# Fitting a helical minibinder to an HMG box protein

The site on this HMG box domain-containing protein posed a mixed chemical problem. Its helices displayed aromatic and aliphatic side chains among polar and charged ones, so the 63-residue, two-helix binder had to cover greasy patches while accommodating their water-loving neighbours. All structures and outcomes here were computed, not measured.

Target sequence: MGKGDPKKPTGKMSSYAFFVQTCQEEYKKKHPDASVSFSEFSKKCSERWKTMSAKEKGKFEDMAKADKARYEREMKTYIPPKGETKKKFKDPNAPKRPPSAFFLFCSEYHPKIKGEHPGLSMGDVAKKLGETWNNTVAGDKQPYEKKAVELKEKYEKDIAA

Starting binder: SSPRLERLAREFFDLLDRVMPLMHLLYRMMDNGDPKEAIREVYRMYEMTAERAERVMRQIRAQ

Here is the predicted structure of the unmutated complex.
Amino acid sequence: MGKGDPKKPTGKMSSYAFFVQTCQEEYKKKHPDASVSFSEFSKKCSERWKTMSAKEKGKFEDMAKADKARYEREMKTYIPPKGETKKKFKDPNAPKRPPSAFFLFCSEYHPKIKGEHPGLSMGDVAKKLGETWNNTVAGDKQPYEKKAVELKEKYEKDIAA
Amino acid sequence: SSPRLERLAREFFDLLDRVMPLMHLLYRMMDNGDPKEAIREVYRMYEMTAERAERVMRQIRAQ
């Protein structure tokens, strides 16, 4: 018995989601020696999708169609745990989950740790990032948590408009 | 460091490299007024990737 419901089928992916995955792989392949330029990636990804022909989009639509069929097939046999038949998270009282706060911290501190300790392995750097975050007092975590909450709030506002 | 720790760290940094660009893409999509369904799908990708990365970091800390 794992945490959550491991039997619940993975949510379906749209044609755009498959395109974004491909875009990430192609961008990384073309820029193997550099950290990803987040701004450049986001601009190229968005612009490319808008200019793609219907034929080019068709392969991603085929992937999405296949995944939709997979999802529907799996959902026919899925029995949700008792209590999931009610939609209780339709208000701002949902549990606070700033999942990107730690990642904002890591993005800032990864190069600092590598610069200060250039001989550390990837594993040692990752351990140090986790330890540093865990030992960071709540006040020093707050700027990262605020940015993560701001993304969630902006998203929820945009979806509701 | 152990071979397991090194494999976990590679996975974590690969996930981090995917999560951060998705965050920037979301801000761009919302600022551009892109279709709500596209924004919702990218937000779901972001959430799933971030949750996986958190689980990998929990495993790293257990090493």
């Amino acid at each position: 018995m794992g945490k959550g419901d491991p039997k619940k089928p993975t949510g379906k992916m749209s044609s755009y989601a498959f395109f974004v995955q491909t875009c990430q792989e192609e961008y990384k392949k073309k820029h193997p020696d550099a950290s990803v330029s987040f701004s450049e990636f986001s601009k190229k990804c968005s612009e490319r999708w808008k200019t793609m022909s219907a034929k080019e989009k068709g392969k991603f639509e085929d992937m999405a169609k296949a995944d939709k069929a997979r999802y529907e097939r799996e959902m026919k046999t899925y029995i949700p745990p008792k209590g999931e038949t009610k939609k209780k998270f339709k208000d701002p009282n949902a549990p606070k989950r700033p999942p990107s706060a730690f990642f904002l911290f890591c993005s800032e501190y990864h190069p600092k740790i590598k610069g200060e300790h250039p001989g550390l392995s990837m594993g040692d750097v990752a351990k140090k990032l986790g330890e540093t975050w865990n030992n960071t007092v709540a006040g020093d975590k707050q700027p990262y948590e605020k940015k993560a909450v701001e993304l969630k709030e902006k998203y929820e506002k945009d979806i509701a408009a | 460091s152990s071979p397991r720790l090194e494999r976990l760290a590679r996975e974590f940094f690969d996930l981090l490299d995917r999560v951060m660009p998705l965050m920037h893409l979301l801000y761009r999509m919302m600022d551009n007024g892109d279709p709500k369904e596209a924004i919702r799908e990218v937000y779901r990708m972001y959430e799933m990737t971030a949750e996986r990365a958190e689980r990998v970091m929990r495993q790293i800390r257990a090493q």

Each variant was built from, and compared with, the best design so far, called the incumbent.

## 1. L25K

With L25K in place, the binder was predicted to underperform the incumbent. In the binder's first helix, Leu25 had packed against target Val20, Ser42 and Cys45. Lysine found no lasting partner, the pose shifted, and contacts with target Gln24, Lys28 and Phe38 were lost. A charge probably suited this largely nonpolar patch poorly, and the swap was dropped.

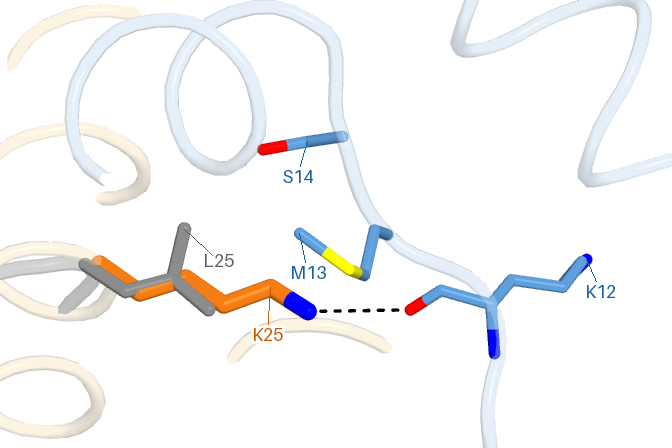
L25K near target Lys12, Met13 and Ser14, with the old binder laid onto the new pose (old side chain gray, new orange, target residues blue). The close-ups each come from a single predicted structure, whose polar contacts are dashed; a bond that most other predictions lack is treated as absent in the text.

## 2. A38H and E54M

A38H and E54M together brought a predicted gain in complex formation. In the binder's second helix, Ala38 had only grazed target Tyr16, whereas histidine packed against Tyr16 and Trp49. Binder Glu54 had skimmed target Pro99 and Phe103, whereas methionine engaged both, plus Phe102. Better coverage of aromatic surfaces plausibly helped, though neither swap was tested alone. This variant became the incumbent.

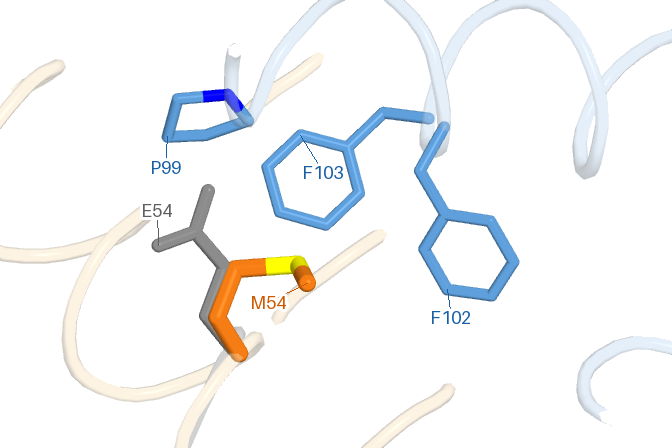
E54M beside target Pro99, Phe102 and Phe103.

## 3. D17T and L22R

The pair D17T and L22R was worth a look because it left predicted binding about where it was. Binder Arg22 kept leucine's packing against target Gln24 and added a hydrogen bond to it. Binder Thr17, like the aspartate before it, hardly reached the target. Elsewhere, binder Leu25 lost target Phe41. Neither swap was kept.

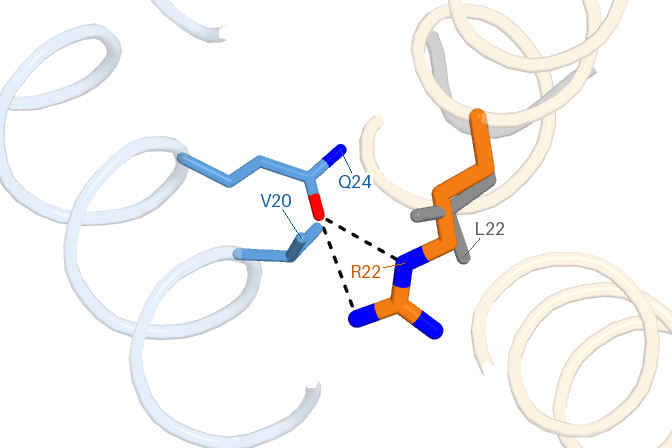
L22R beside target Val20 and Gln24.

## 4. M30I

The computed binding outcome for M30I, against the incumbent, was a wash. Binder Met30 had lain across target Lys154, Tyr155 and Asp158, while the shorter, branched isoleucine reached only Lys154. New hydrogen bonds from binder Tyr27 and Arg40 to the target backbone may have compensated. Methionine stayed.

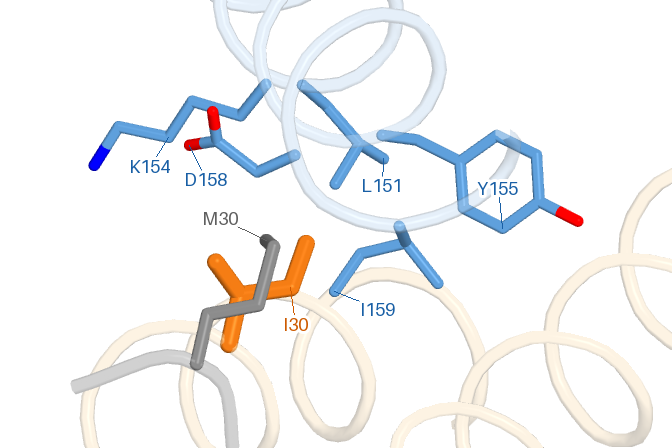
M30I with target Leu151, Lys154, Tyr155, Asp158 and Ile159.

## 5. D14M and D17E

With D14M and D17E in place, the binder was predicted to match the incumbent. Methionine gave up the salt bridge from binder Asp14 to target Lys28, but binder Glu17, longer than the aspartate it replaced, formed one instead. The lysine could apparently be served from either turn of the first helix. The incumbent stood.

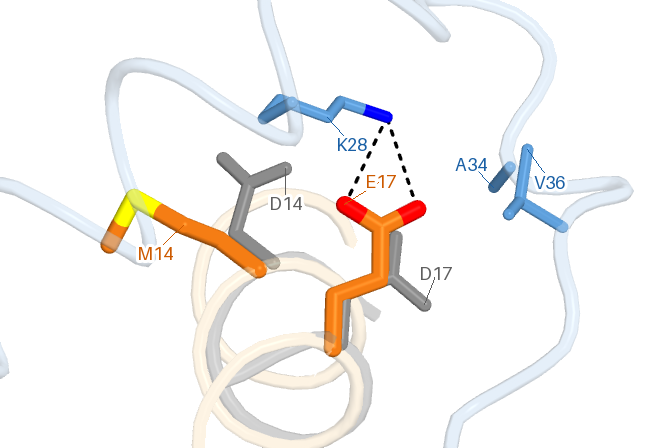
D14M and D17E near target Lys28, Ala34 and Val36.

## 6. L25Y and R28Y

L25Y and R28Y made no appreciable difference to modelled complex formation. Binder Tyr25 traded leucine's packing against target Val20 for Cys45 and hydrogen-bonded to target Tyr16. Binder Tyr28 lost arginine's hydrogen bond to target Ser42 but extended its packing to Ser46. The region seemed to have room for rings, although neither was retained.

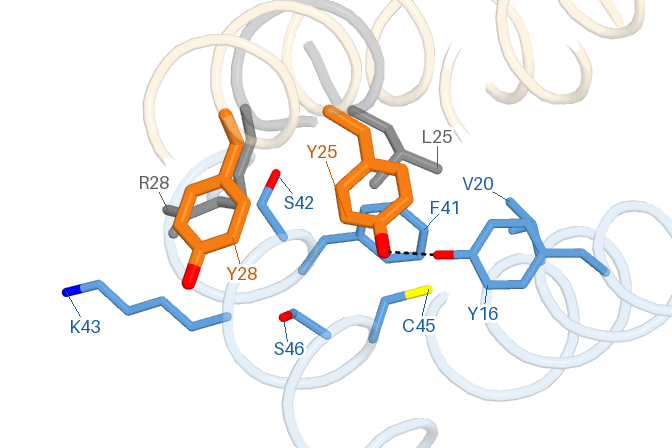
L25Y and R28Y among target Tyr16, Val20, Phe41, Ser42, Lys43, Cys45 and Ser46.

## 7. H24E and K36P

H24E with K36P merited attention because predicted binding did not move. Binder Glu24 kept histidine's contact with target Phe38 and added Ser39. Early in the binder's second helix, Pro36 still rested against target Ile159 but could not donate lysine's hydrogen bonds to the target backbone. Both swaps were set aside.

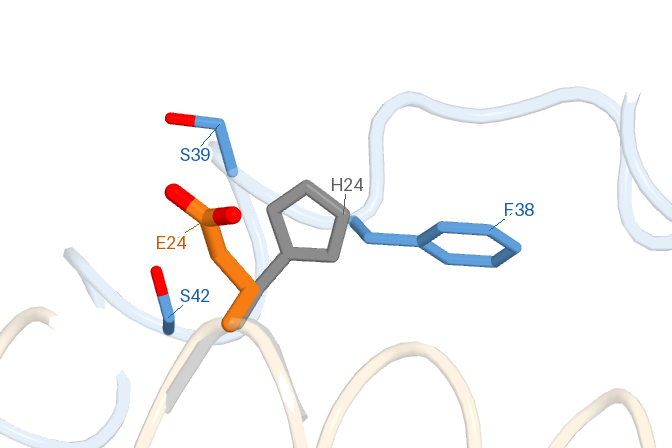
H24E beside target Phe38, Ser39 and Ser42.

## 8. L25M

For L25M, the predicted binding outcome relative to the incumbent was a draw. Methionine preserved leucine's contacts with target Val20 and Ser42 and exchanged Phe41 for Cys45. One uncharged, greasy side chain seemed to serve as well as another here, so leucine remained.

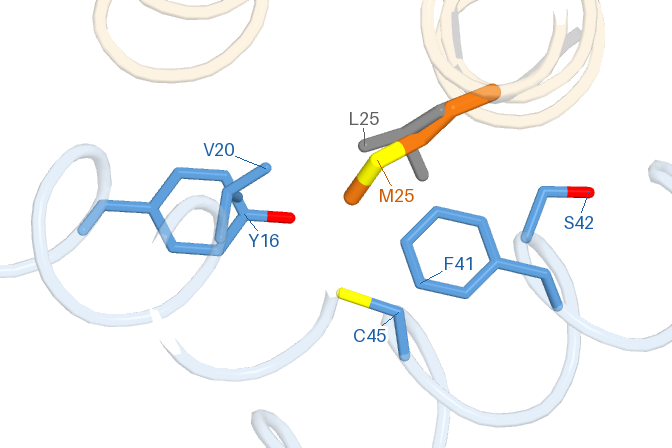
L25M among target Tyr16, Val20, Phe41, Ser42 and Cys45.

## 9. A53G

With A53G in place, the binder was predicted to outbind the incumbent. In the binder's second helix, Ala53 had packed against target Phe103, which glycine merely brushed. The contacts did not explain the gain. Removing the methyl group may have eased crowding around the ring, despite glycine's usual cost to a helix. The swap was carried forward.

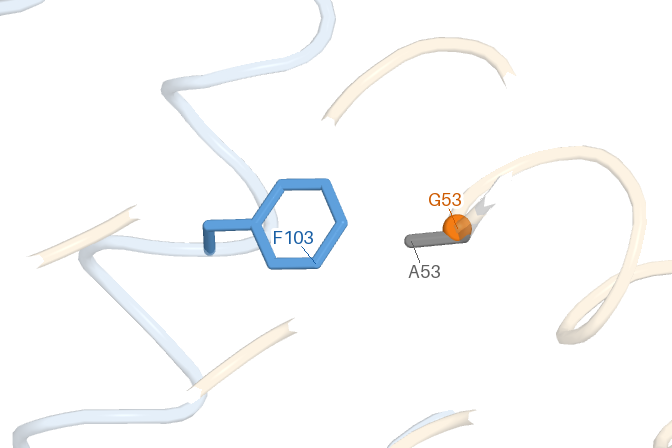
A53G beside target Phe103.

## 10. E51W and R61D

E51W and R61D had no clear consequence for computed complex formation. Binder Trp51 replaced glutamate's salt bridge to target Lys3 with packing against Pro99. Binder Asp61 still hydrogen-bonded to target Asn134, but lacked arginine's packing there and against Gly130. Gains and losses may have cancelled, and the incumbent stayed.

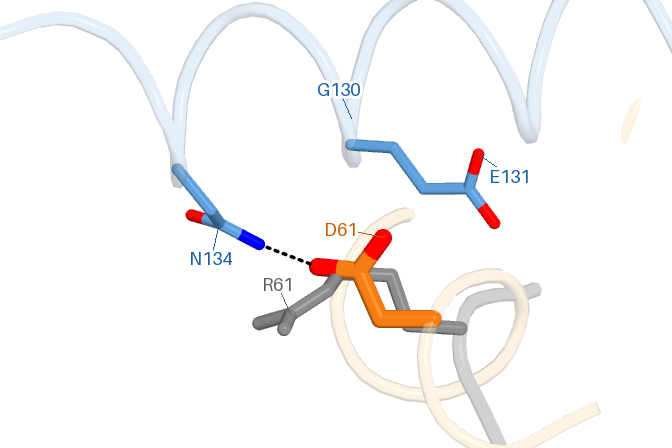
R61D near target Gly130, Glu131 and Asn134.

## 11. K36I

K36I was instructive because it left predicted binding essentially unchanged. Binder Ile36 maintained the packing against target Ile159 while giving up lysine's hydrogen bond to the backbone of target Asp158. As with proline earlier, that bond looked dispensable. The swap was not adopted.

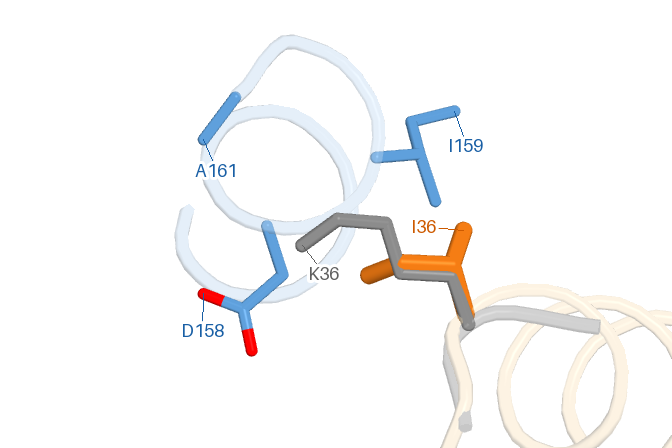
K36I beside target Asp158, Ile159 and Ala161.

## 12. L16Y

The modelled binding outcome for L16Y, compared with the incumbent, was a tie. Binder Leu16 had touched target Phe103 and Cys106, and the larger tyrosine also reached Phe38 and Ser107. Binder Met20 lost its own contact with that serine, so the ring may have mostly redistributed the packing. Leucine was kept.

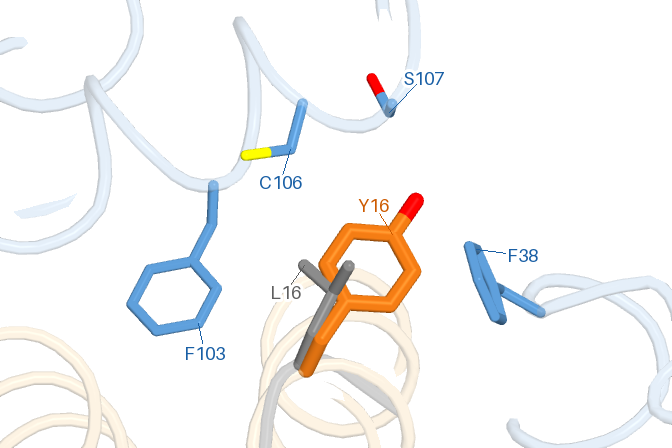
L16Y among target Phe38, Phe103, Cys106 and Ser107.

## 13. Y27D

With Y27D in place, the binder was expected to bind about as well as the incumbent. Binder Tyr27 had leaned against target Leu151 and Lys154. Aspartate instead formed a salt bridge with that lysine, while binder Lys36 gained one with target Asp158. Charge pairing apparently stood in for packing, and the incumbent held.

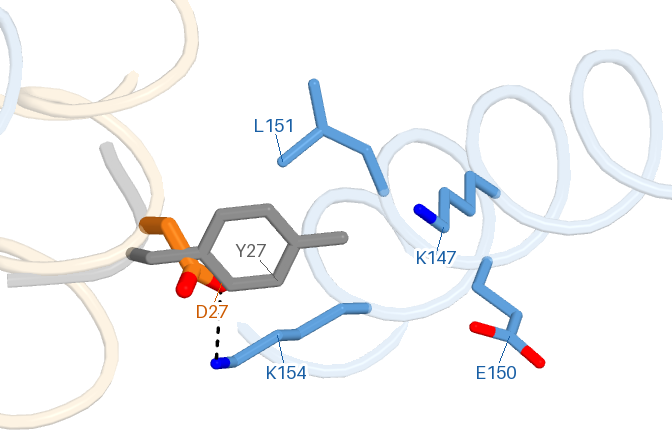
Y27D near target Lys147, Glu150, Leu151 and Lys154.

## 14. R55D

R55D produced no real difference in predicted complex formation. Neither arginine nor aspartate at this second-helix position held a lasting contact with the target, which probably explained why reversing the charge mattered so little. Arginine stayed.

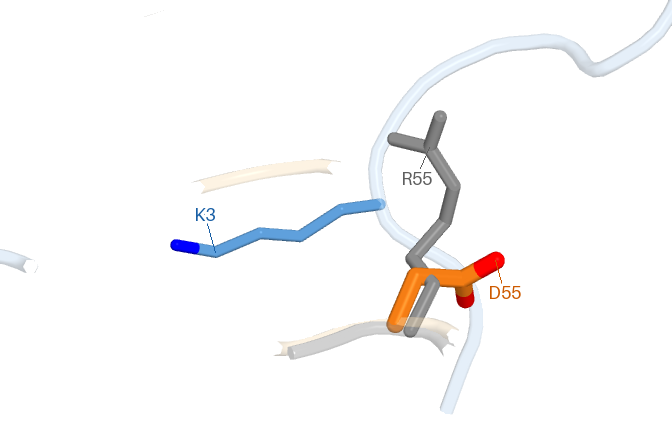
R55D with target Lys3.

## 15. M29W and Y46A

The pair M29W and Y46A was worth a look because it severely impaired predicted binding. Binder Met29 had packed against target Tyr16, while binder Tyr46 had hydrogen-bonded to target Ser100 and packed against Ser100 and Leu151. The variant could not be placed reliably, leaving its contacts unknown. Tryptophan may have been too bulky, alanine may have left a cavity, or both. The pair was discarded.

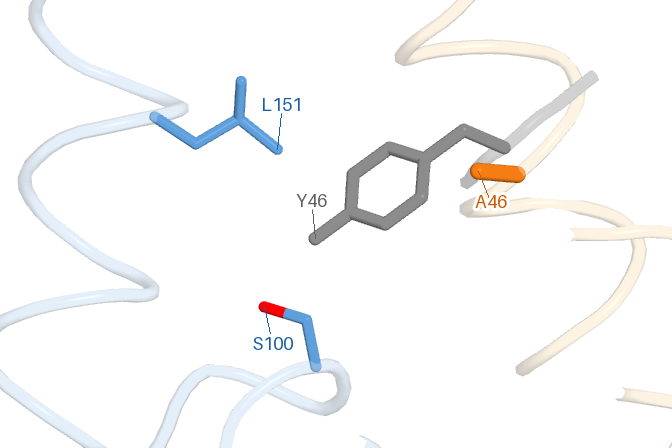
Y46A near target Ser100 and Leu151, with the variant laid onto the earlier design's pose.

## 16. R61H

Against the incumbent, the computed binding outcome for R61H was a wash. Near the end of the binder's second helix, histidine kept arginine's contact with target Gly130 and picked up Glu131, but lost the packing and hydrogen bond to Asn134. That link seemed optional, and the swap was not retained.

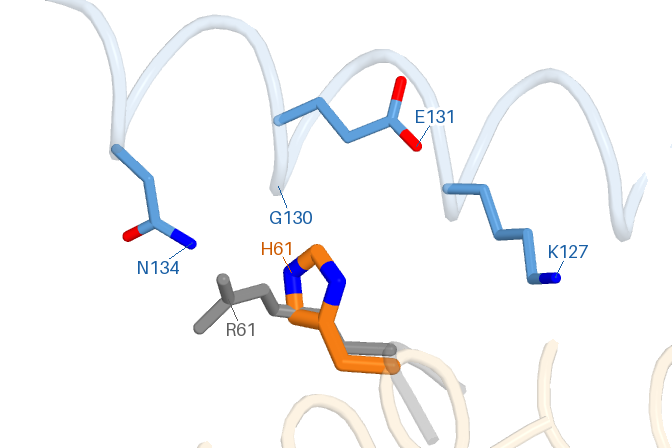
R61H near target Lys127, Gly130, Glu131 and Asn134.

## 17. L22Q

With L22Q in place, the binder appeared in the prediction to match the incumbent. Binder Gln22 added a hydrogen bond to target Gln24 while preserving leucine's packing, as arginine had earlier. Such a bond may barely repay the cost of shedding water. Leucine remained.

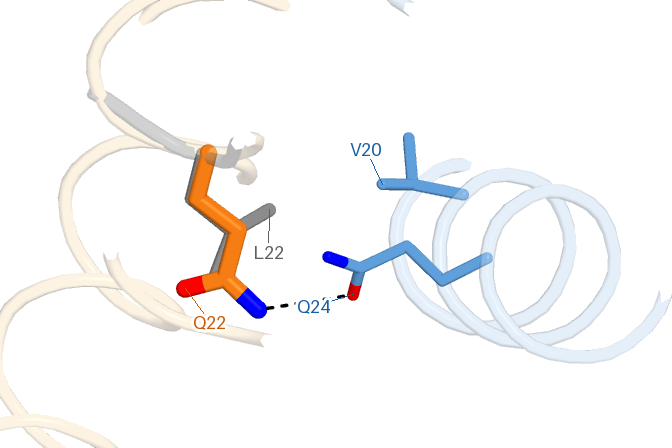
L22Q beside target Val20 and Gln24.

## 18. P21Q and R28Q

P21Q and R28Q together yielded a gain in modelled complex formation. Binder Gln21 kept proline's packing against target Phe38 and Phe41 and added a hydrogen bond to target Gln24. Binder Gln28 lost arginine's contact with target Lys43 but hydrogen-bonded to the backbone of target Ser42 as well as its side chain. Binder Arg18 gained a salt bridge to target Glu25, though it also approached the like-charged target Lys28.

Replacing proline may have regularized the first helix, and removing arginine may have reduced repulsion from target Lys43. The contributions could not be separated, and both swaps were kept.

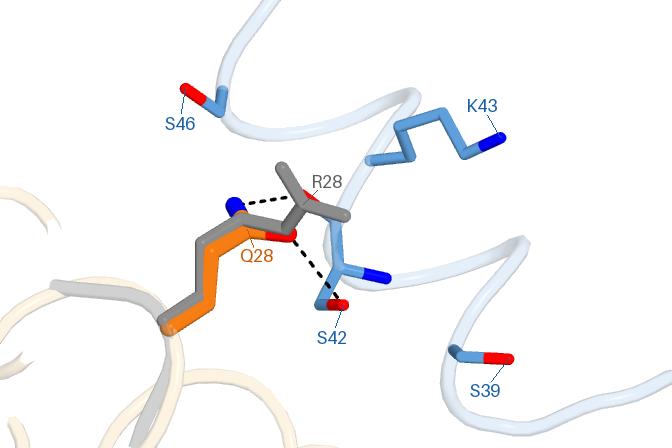
R28Q beside target Ser39, Ser42, Lys43 and Ser46.

## The resulting design

The best design overall combined P21Q, R28Q, A38H, A53G and E54M. It was predicted to bind far better than the start, with a confidently modelled interface.

Final binder: SSPRLERLAREFFDLLDRVMQLMHLLYQMMDNGDPKEHIREVYRMYEMTAERGMRVMRQIRAQ

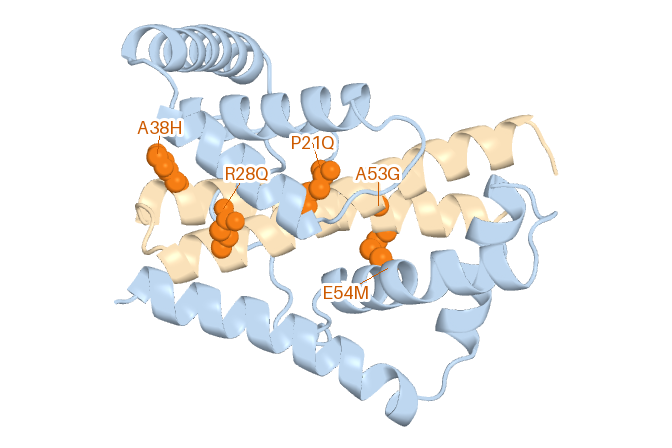
The whole final complex, with the target pale blue, the binder pale orange and side chains that differ from the start as orange spheres.

## What this target wants from a binder

The predictions favored broad nonpolar coverage. Binder Phe12, Leu16, Met20, Met54 and Met57 covered the patch around target Phe102 and Phe103, where glycine was preferred to alanine at binder position 53. Binder Phe13 lay against target Met122 and Leu129, and binder Tyr46 joined target Ser100 to Leu151. Binder position 25 suited an uncharged, largely hydrophobic side chain.

The favored pairs were histidine at binder position 38 with methionine at 54, both against aromatic rings, and glutamines at 21 and 28, hydrogen-bonding to target Gln24 and Ser42. Binder positions 22, 36, 55 and 61 tolerated varied chemistry without predicted benefit, so an added contact alone was a poor guide. The predictions argued against lysine at binder position 25 and, most strongly, against combining tryptophan at 29 with alanine at 46.